# Designing a minibinder against an EthD family reductase

The target is an EthD family reductase: MAVAQLLVYSNPAAGKEAEYNRWYDEQHIPDLLKIPGVVAAQRFTTDGGEWSYVTVYELDTADQAMVMEGIQSRVDTPAMVMSDAIDLETVKMVFCAAASPRQSR

The starting minibinder is: SLTVEEVVKKIEDMVRKGELDEAEALQMLLDLGLPEVASKRLVRIYKNAKTEQQLKRASAILRLFYRNEMEYKRKNQ

Folding the sequences together gives this model.
Amino acid sequence: MAVAQLLVYSNPAAGKEAEYNRWYDEQHIPDLLKIPGVVAAQRFTTDGGEWSYVTVYELDTADQAMVMEGIQSRVDTPAMVMSDAIDLETVKMVFCAAASPRQSR
Amino acid sequence: SLTVEEVVKKIEDMVRKGELDEAEALQMLLDLGLPEVASKRLVRIYKNAKTEQQLKRASAILRLFYRNEMEYKRKNQ
């Protein structure tokens, strides 16, 4: 069961949106799913503003430090291949802990 | 006074010139409030990078983790 989420807002680099989406879907998401604590991921477009995309990662831990260490140790290595198609300068990461039980129809 | 970004750039330059060793550079990054795991990784990239693109990506990644760490600290004060 997901007890927390990591939201990652990002933008493609100028002129590289197709490459960004391909890299994100085919390389980046699979790499993130290997990190302990990360159990699912889905990408969304936004309504605009500063970011065109957000990825929601579902976490089976609320231990933010553990997940961040997993990212930090892997980023820009063969375990998490990075691309010049993402604009790293605008990336924003938000950790969200569950404020309520999941409600559904 | 220098911004964190300017200090990080100076540390990068000094490591690549051989004017700082890895342990000294790491301690300086930790003193700025940067995360230990990311700092260790990036000091090694500064030492070993062969292209300007590798350095630019490493620096952008470090800035991302610094922004995230500062937001976490402000939220938990």

All structures and outcomes here come from comparing computed predictions, and none is measured.

## The far end of helix 4

The E71D change is predicted to be neutral for binding. Neither glutamate nor the shorter aspartate keeps a contact with the target from this position in binder helix 4, which probably explains why length matters little. Glu71 stays.

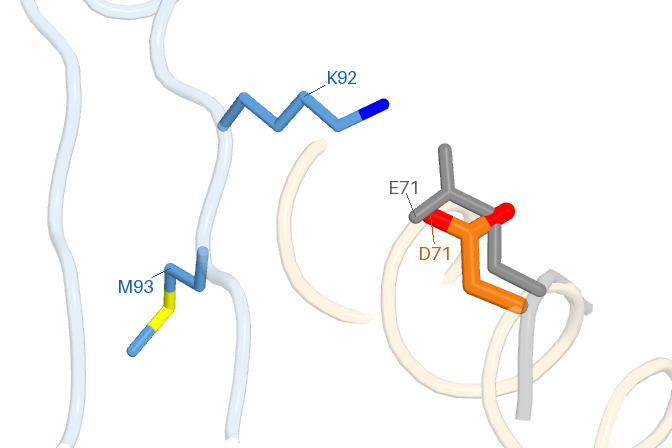
E71D near target Lys92 and Met93, with the old side chain gray, the new one orange and target residues blue. Throughout, dashed lines are the polar contacts of just the one model drawn; the discussion ignores those that don't recur across predictions.

The next variant, N68E, is probably a better binder, by prediction. Binder Asn68 only grazes target Gln64, Met68 and Met93, whereas glutamate lies against Met93 and hydrogen bonds to its backbone. The extra reach may be what helps, even though binder Leu64 loses its own contact with Met93. N68E is carried forward.

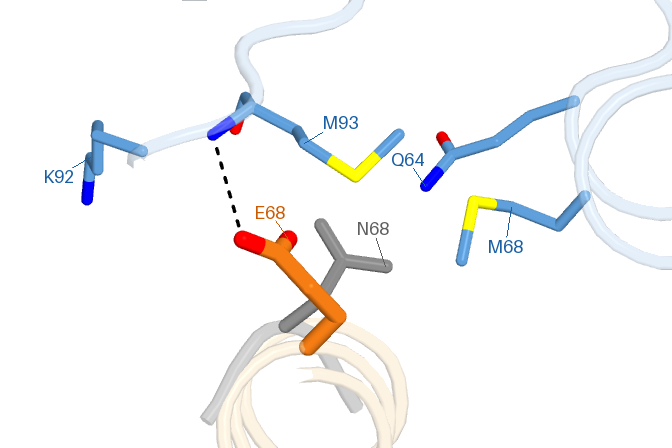
N68E with target Gln64, Met68, Lys92 and Met93.

## Helix 3 and the loop before it

According to the model, V37E probably impairs recognition of the target. Val37, in binder helix 3, rests on Glu69, Gln72 and Ser73 of a target helix. Glutamate only brushes Glu69, so lost packing and repulsion between like charges are plausible causes. The change is dropped.

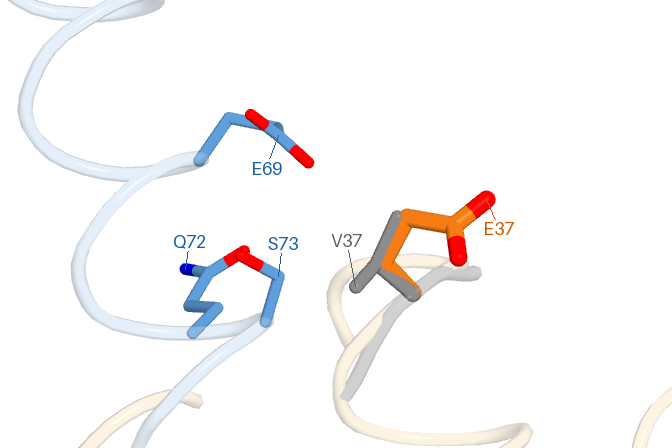
V37E with target Glu69, Gln72 and Ser73.

For predicted binding, V37N is highly beneficial. Asparagine also gives up valine's packing, but it hydrogen bonds to target Glu69, suggesting that a neutral donor suits this acidic neighbor better than another acid does. Elsewhere, binder Ile45 gains contact with target Asp76 and binder Ala60 with target Glu89, while binder Pro35, Arg41 and Ile61 lose some packing. The best design so far now carries V37N+N68E.

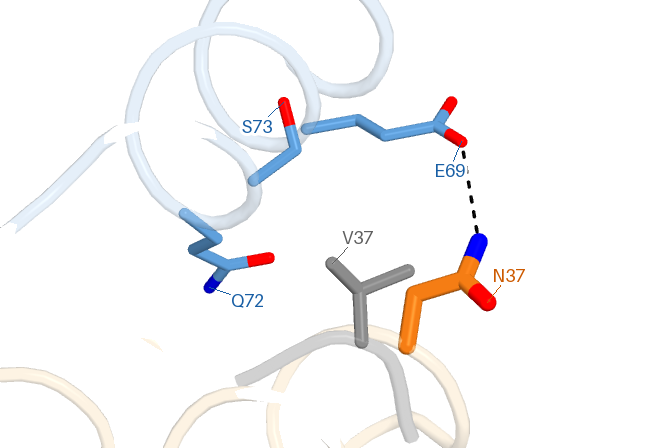
V37N with target Glu69, Gln72 and Ser73.

The prediction for P35N+Q53R+Q54T reads as a probable loss in affinity. In the binder's loop, Pro35 has no lasting contact, while Asn35 hydrogen bonds to target Glu69, Gln72 and Ser73. In helix 4, Arg53 replaces a hydrogen bond to target Asp84 with a salt bridge, and position 54 stays out of contact. Binder Arg41 gains hydrogen bonds to the target backbone, but it loses some packing, as do Ile45 and Ala60. The new polar bonds may not repay that loss, and the set is discarded.

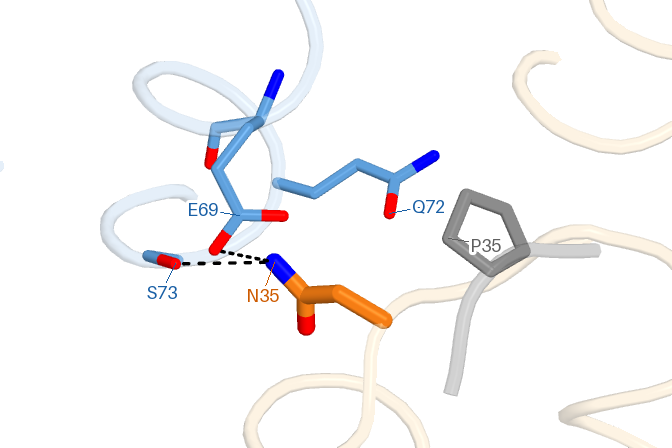
P35N with target Glu69, Gln72 and Ser73, the old binder laid onto the new pose.

On its own, P35N keeps predicted affinity about the same. Asparagine adds a hydrogen bond to target Gln72 where proline has no stable contact, perhaps merely replacing a bond to water. This change alone does not reproduce the preceding loss. Pro35 stays.

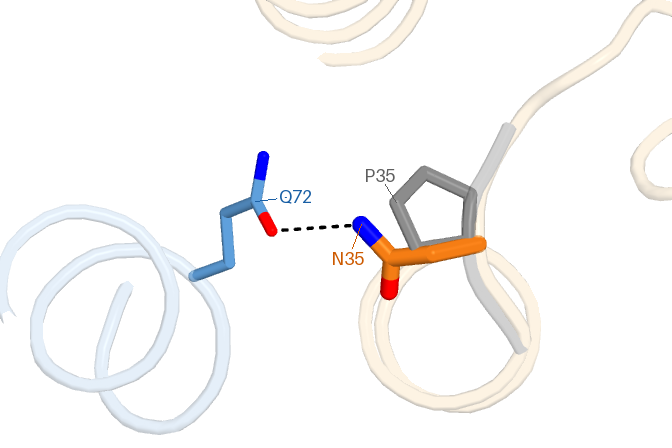
P35N with target Gln72.

## Along the face of helix 4

The I45L+Q53R+E68Q combination is predicted to be neutral for binding. Leu45 in helix 3 touches target Asp76 as isoleucine does, and binder Arg53 again pairs with target Asp84. Binder Gln68 keeps glutamate's contact with target Met68 but loses the packing and backbone bond at Met93, which binder Leu64 now touches. Gains and losses may cancel, and none of the changes is kept.

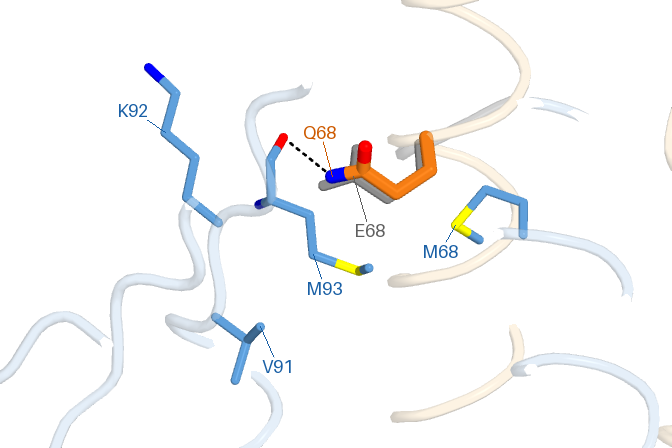
E68Q with target Met68, Val91, Lys92 and Met93.

Q53R alone is probably a neutral change, as modelled. Both side chains lie against target Asp84, glutamine with a hydrogen bond and arginine with a salt bridge. Pairing charges requires stripping water from them, which may offset the attraction. Gln53 stays.

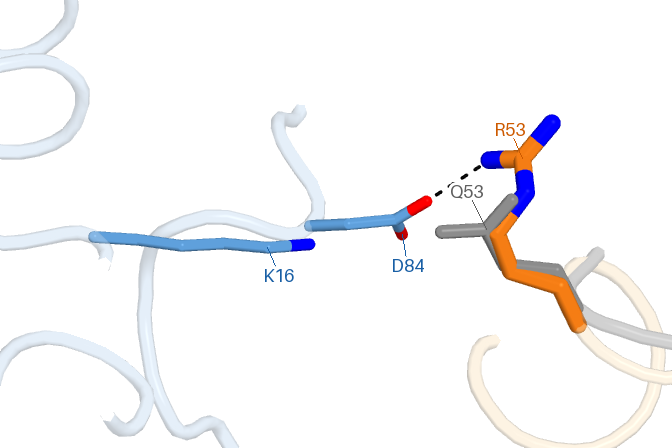
Q53R with target Lys16 and Asp84.

In the model, F65W probably leaves recognition of the target intact. Tryptophan covers target Gln72 and Val75 just as phenylalanine does. Binder Arg57 and Leu64 gain packing while Arg41 and Ile61 lose some, so the larger ring seems only to redistribute contact. Phe65 stays.

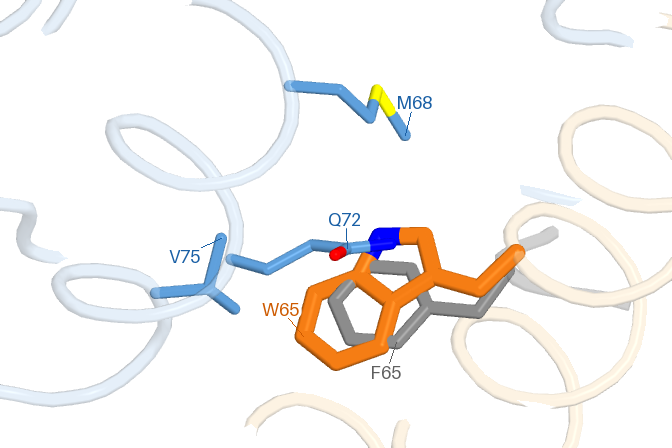
F65W with target Met68, Gln72 and Val75.

For predicted binding, Q53S+R57H+L64Y is severely detrimental. The binder sits in a different pose. Its residue 53 moves from target Asp84 to Asp76 and Met82, and its residue 64 from target Val91 to Gln64, Met68, Met93 and Phe95. Binder Arg57's salt bridges to target Asp76 and Asp84 give way to histidine contacts with Ile71, Gln72 and Val75. Losing that charged anchor could explain the shift, but the changes are not tested separately. All are dropped.

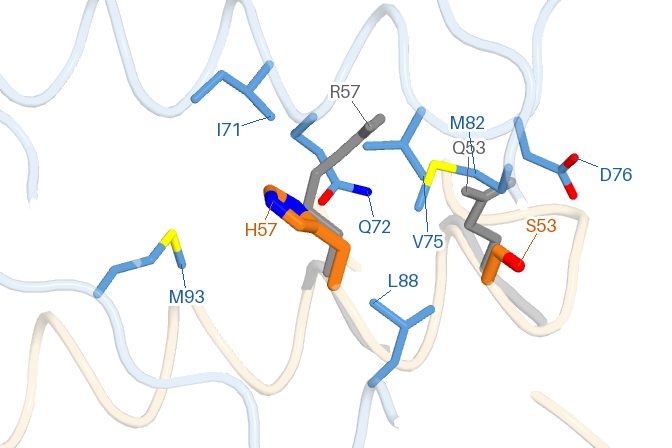
R57H and Q53S with target residues including Gln72, Val75, Asp76 and Met82, the old binder laid onto the new pose.

## Helices 3 and 4 together

The computed result for A38S+I45V+A60Q suggests a loss in affinity. Binder Ser38 adds a hydrogen bond to alanine's contact with target Gln72, and Gln60 lies on target Leu88 and Glu89 as alanine does. However, the shorter Val45 scarcely reaches target Asp76, and binder Glu68 trades its bond to the backbone of target Met93 for one to Gln72. Either loss could contribute, and the variant is set aside.

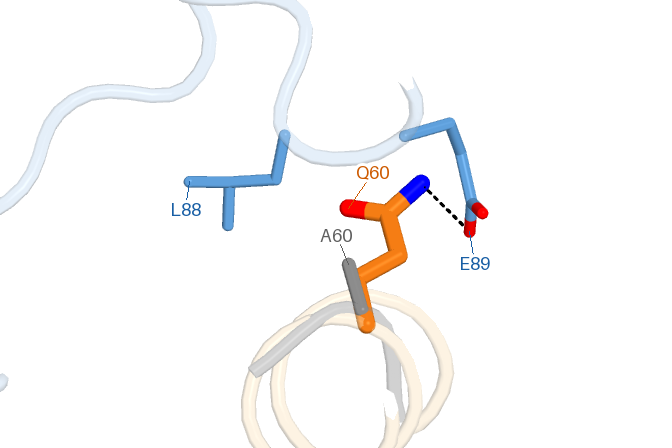
A60Q with target Leu88 and Glu89.

Together, A38L+R41I+R67V leave predicted affinity about unchanged. Binder residue 38 still touches target Gln72, while residue 41 shifts from target Val75 and Thr77 to Gln72 and Ser73. Binder Val67 cannot make arginine's hydrogen bonds to the backbone of target Leu88 and Val91, and Ile45 leaves target Asp76. New packing of binder Phe65 against target Met68 and Ile71 may compensate. The best design so far is unchanged.

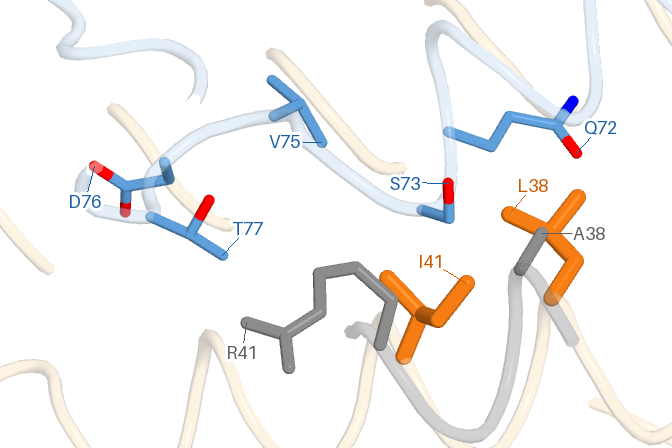
R41I and A38L with target Gln72, Ser73, Val75, Asp76 and Thr77.

The N37V+Y46F+E68Q combination is predicted to help binding. Restored Val37 exchanges the hydrogen bond to target Glu69 for packing on Glu69, Gln72 and Ser73. Binder Gln68 lets go of target Met93 and lies against Met68 and Phe95, while position 46 in helix 3 has no lasting target contact before or after. Binder Arg41, Leu64 and Phe65 gain contact with target Gln72, Met93 and Met68, respectively. Broader packing may outweigh the lost hydrogen bonds, though this comparison cannot credit any single change. All three are carried forward.

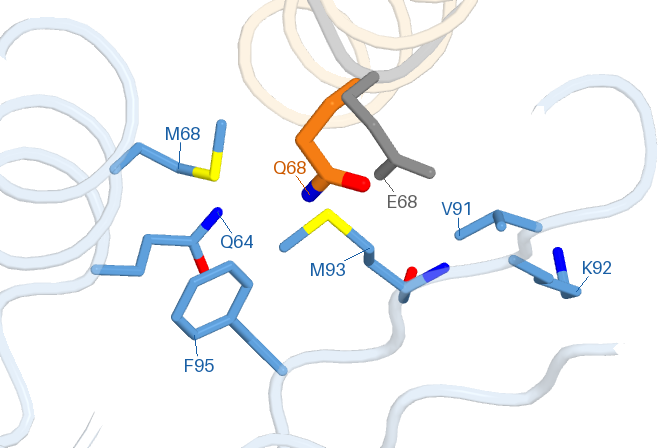
E68Q with target Gln64, Met68, Val91, Lys92, Met93 and Phe95.

Q68N is probably neutral, by prediction. The shorter amide still touches target Met68 and meets Met93 instead of Phe95, while binder Phe65 loses Met68. Either amide seems to fit beside these hydrophobic residues, and Gln68 stays.

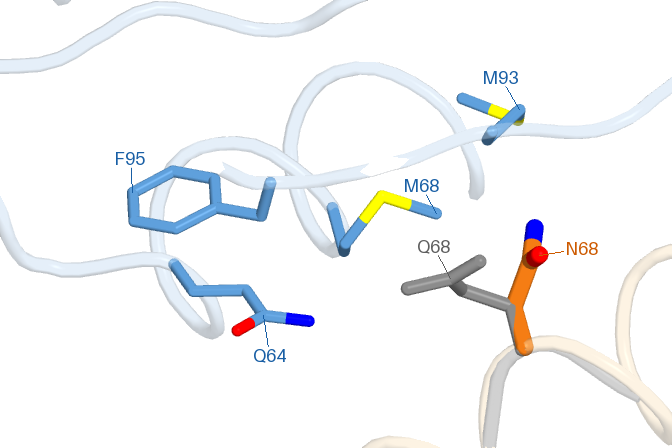
Q68N with target Gln64, Met68, Met93 and Phe95.

According to the model, R41I probably impairs recognition severely. Binder Arg41 spans target Gln72, Val75 and Thr77, whereas isoleucine reaches only Gln72. Its helix 3 neighbors Val37, Ala38 and Ile45 also lose contacts, and new ones from binder Arg44 and Ile61 apparently do not compensate. The same change is tolerated alongside A38L+R67V in the earlier design, so the need for arginine's reach seems to depend on its surroundings. Arg41 stays.

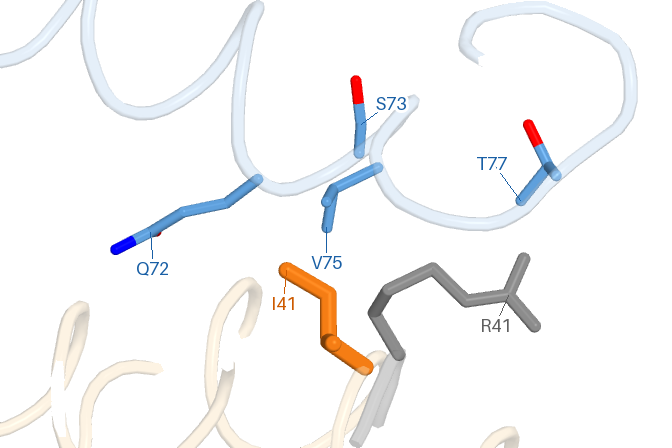
R41I with target Gln72, Ser73, Val75 and Thr77.

For predicted binding, A60G is neutral. Without its methyl group, this helix 4 position hardly meets target Leu88 and Glu89, and binder Arg63 loses packing on Glu89. In possible compensation, binder Phe65 reaches target Ile71 and Arg67 bonds to the backbone of target Leu88. Ala60 stays.

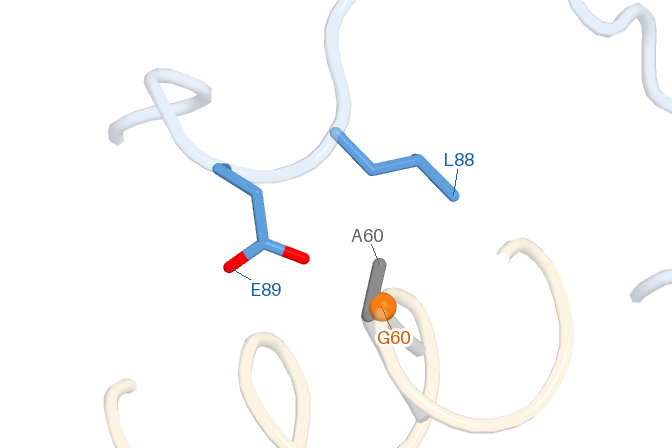
A60G with target Leu88 and Glu89.

## The whole interface

The best design overall, predicted to bind far better than the start, is: SLTVEEVVKKIEDMVRKGELDEAEALQMLLDLGLPEVASKRLVRIFKNAKTEQQLKRASAILRLFYRQEMEYKRKNQ

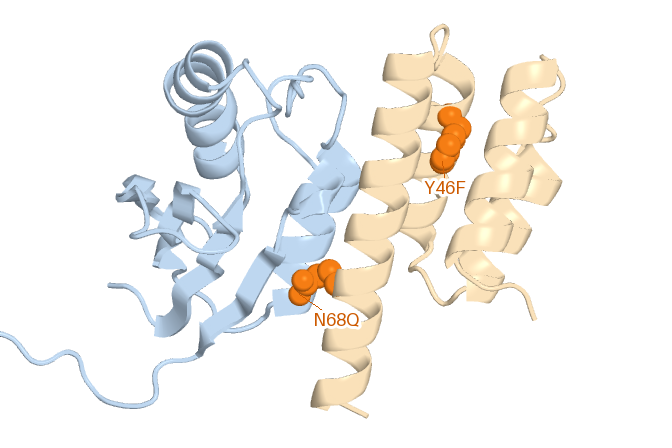
The final complex, with the target pale blue, the binder pale orange and side chains that differ from the start as orange spheres.

Because position 37 returns to valine, the net changes are Y46F+N68Q. Restoring Asn68 makes little difference, which points indirectly to Phe46 as important, although its contacts do not explain why.

The predictions favor a binder that meets this target with helices 3 and 4. On helix 4, hydrophobic Ile61, Leu64 and Phe65 cover target Met68, Val75, Leu88, Val91 and Met93. Around them, binder Arg57 pairs with target Asp76 and Asp84, Arg63 with target Glu89, and Arg67 with the backbone of target Val91. Binder position 53 accepts glutamine or arginine as a donor to target Asp84, and position 68 accepts either amide.

On helix 3, the predictions favor valine or asparagine at 37, depending on the other residues, a long arginine at 41, enough bulk at 45 to reach target Asp76, and phenylalanine at 46. They argue against placing an acid opposite target Glu69, swapping Arg41 alone for isoleucine, or making Q53S+R57H+L64Y together. Extra hydrogen bonds and larger side chains bring no dependable predicted gain, so each is best judged alongside the contacts it displaces.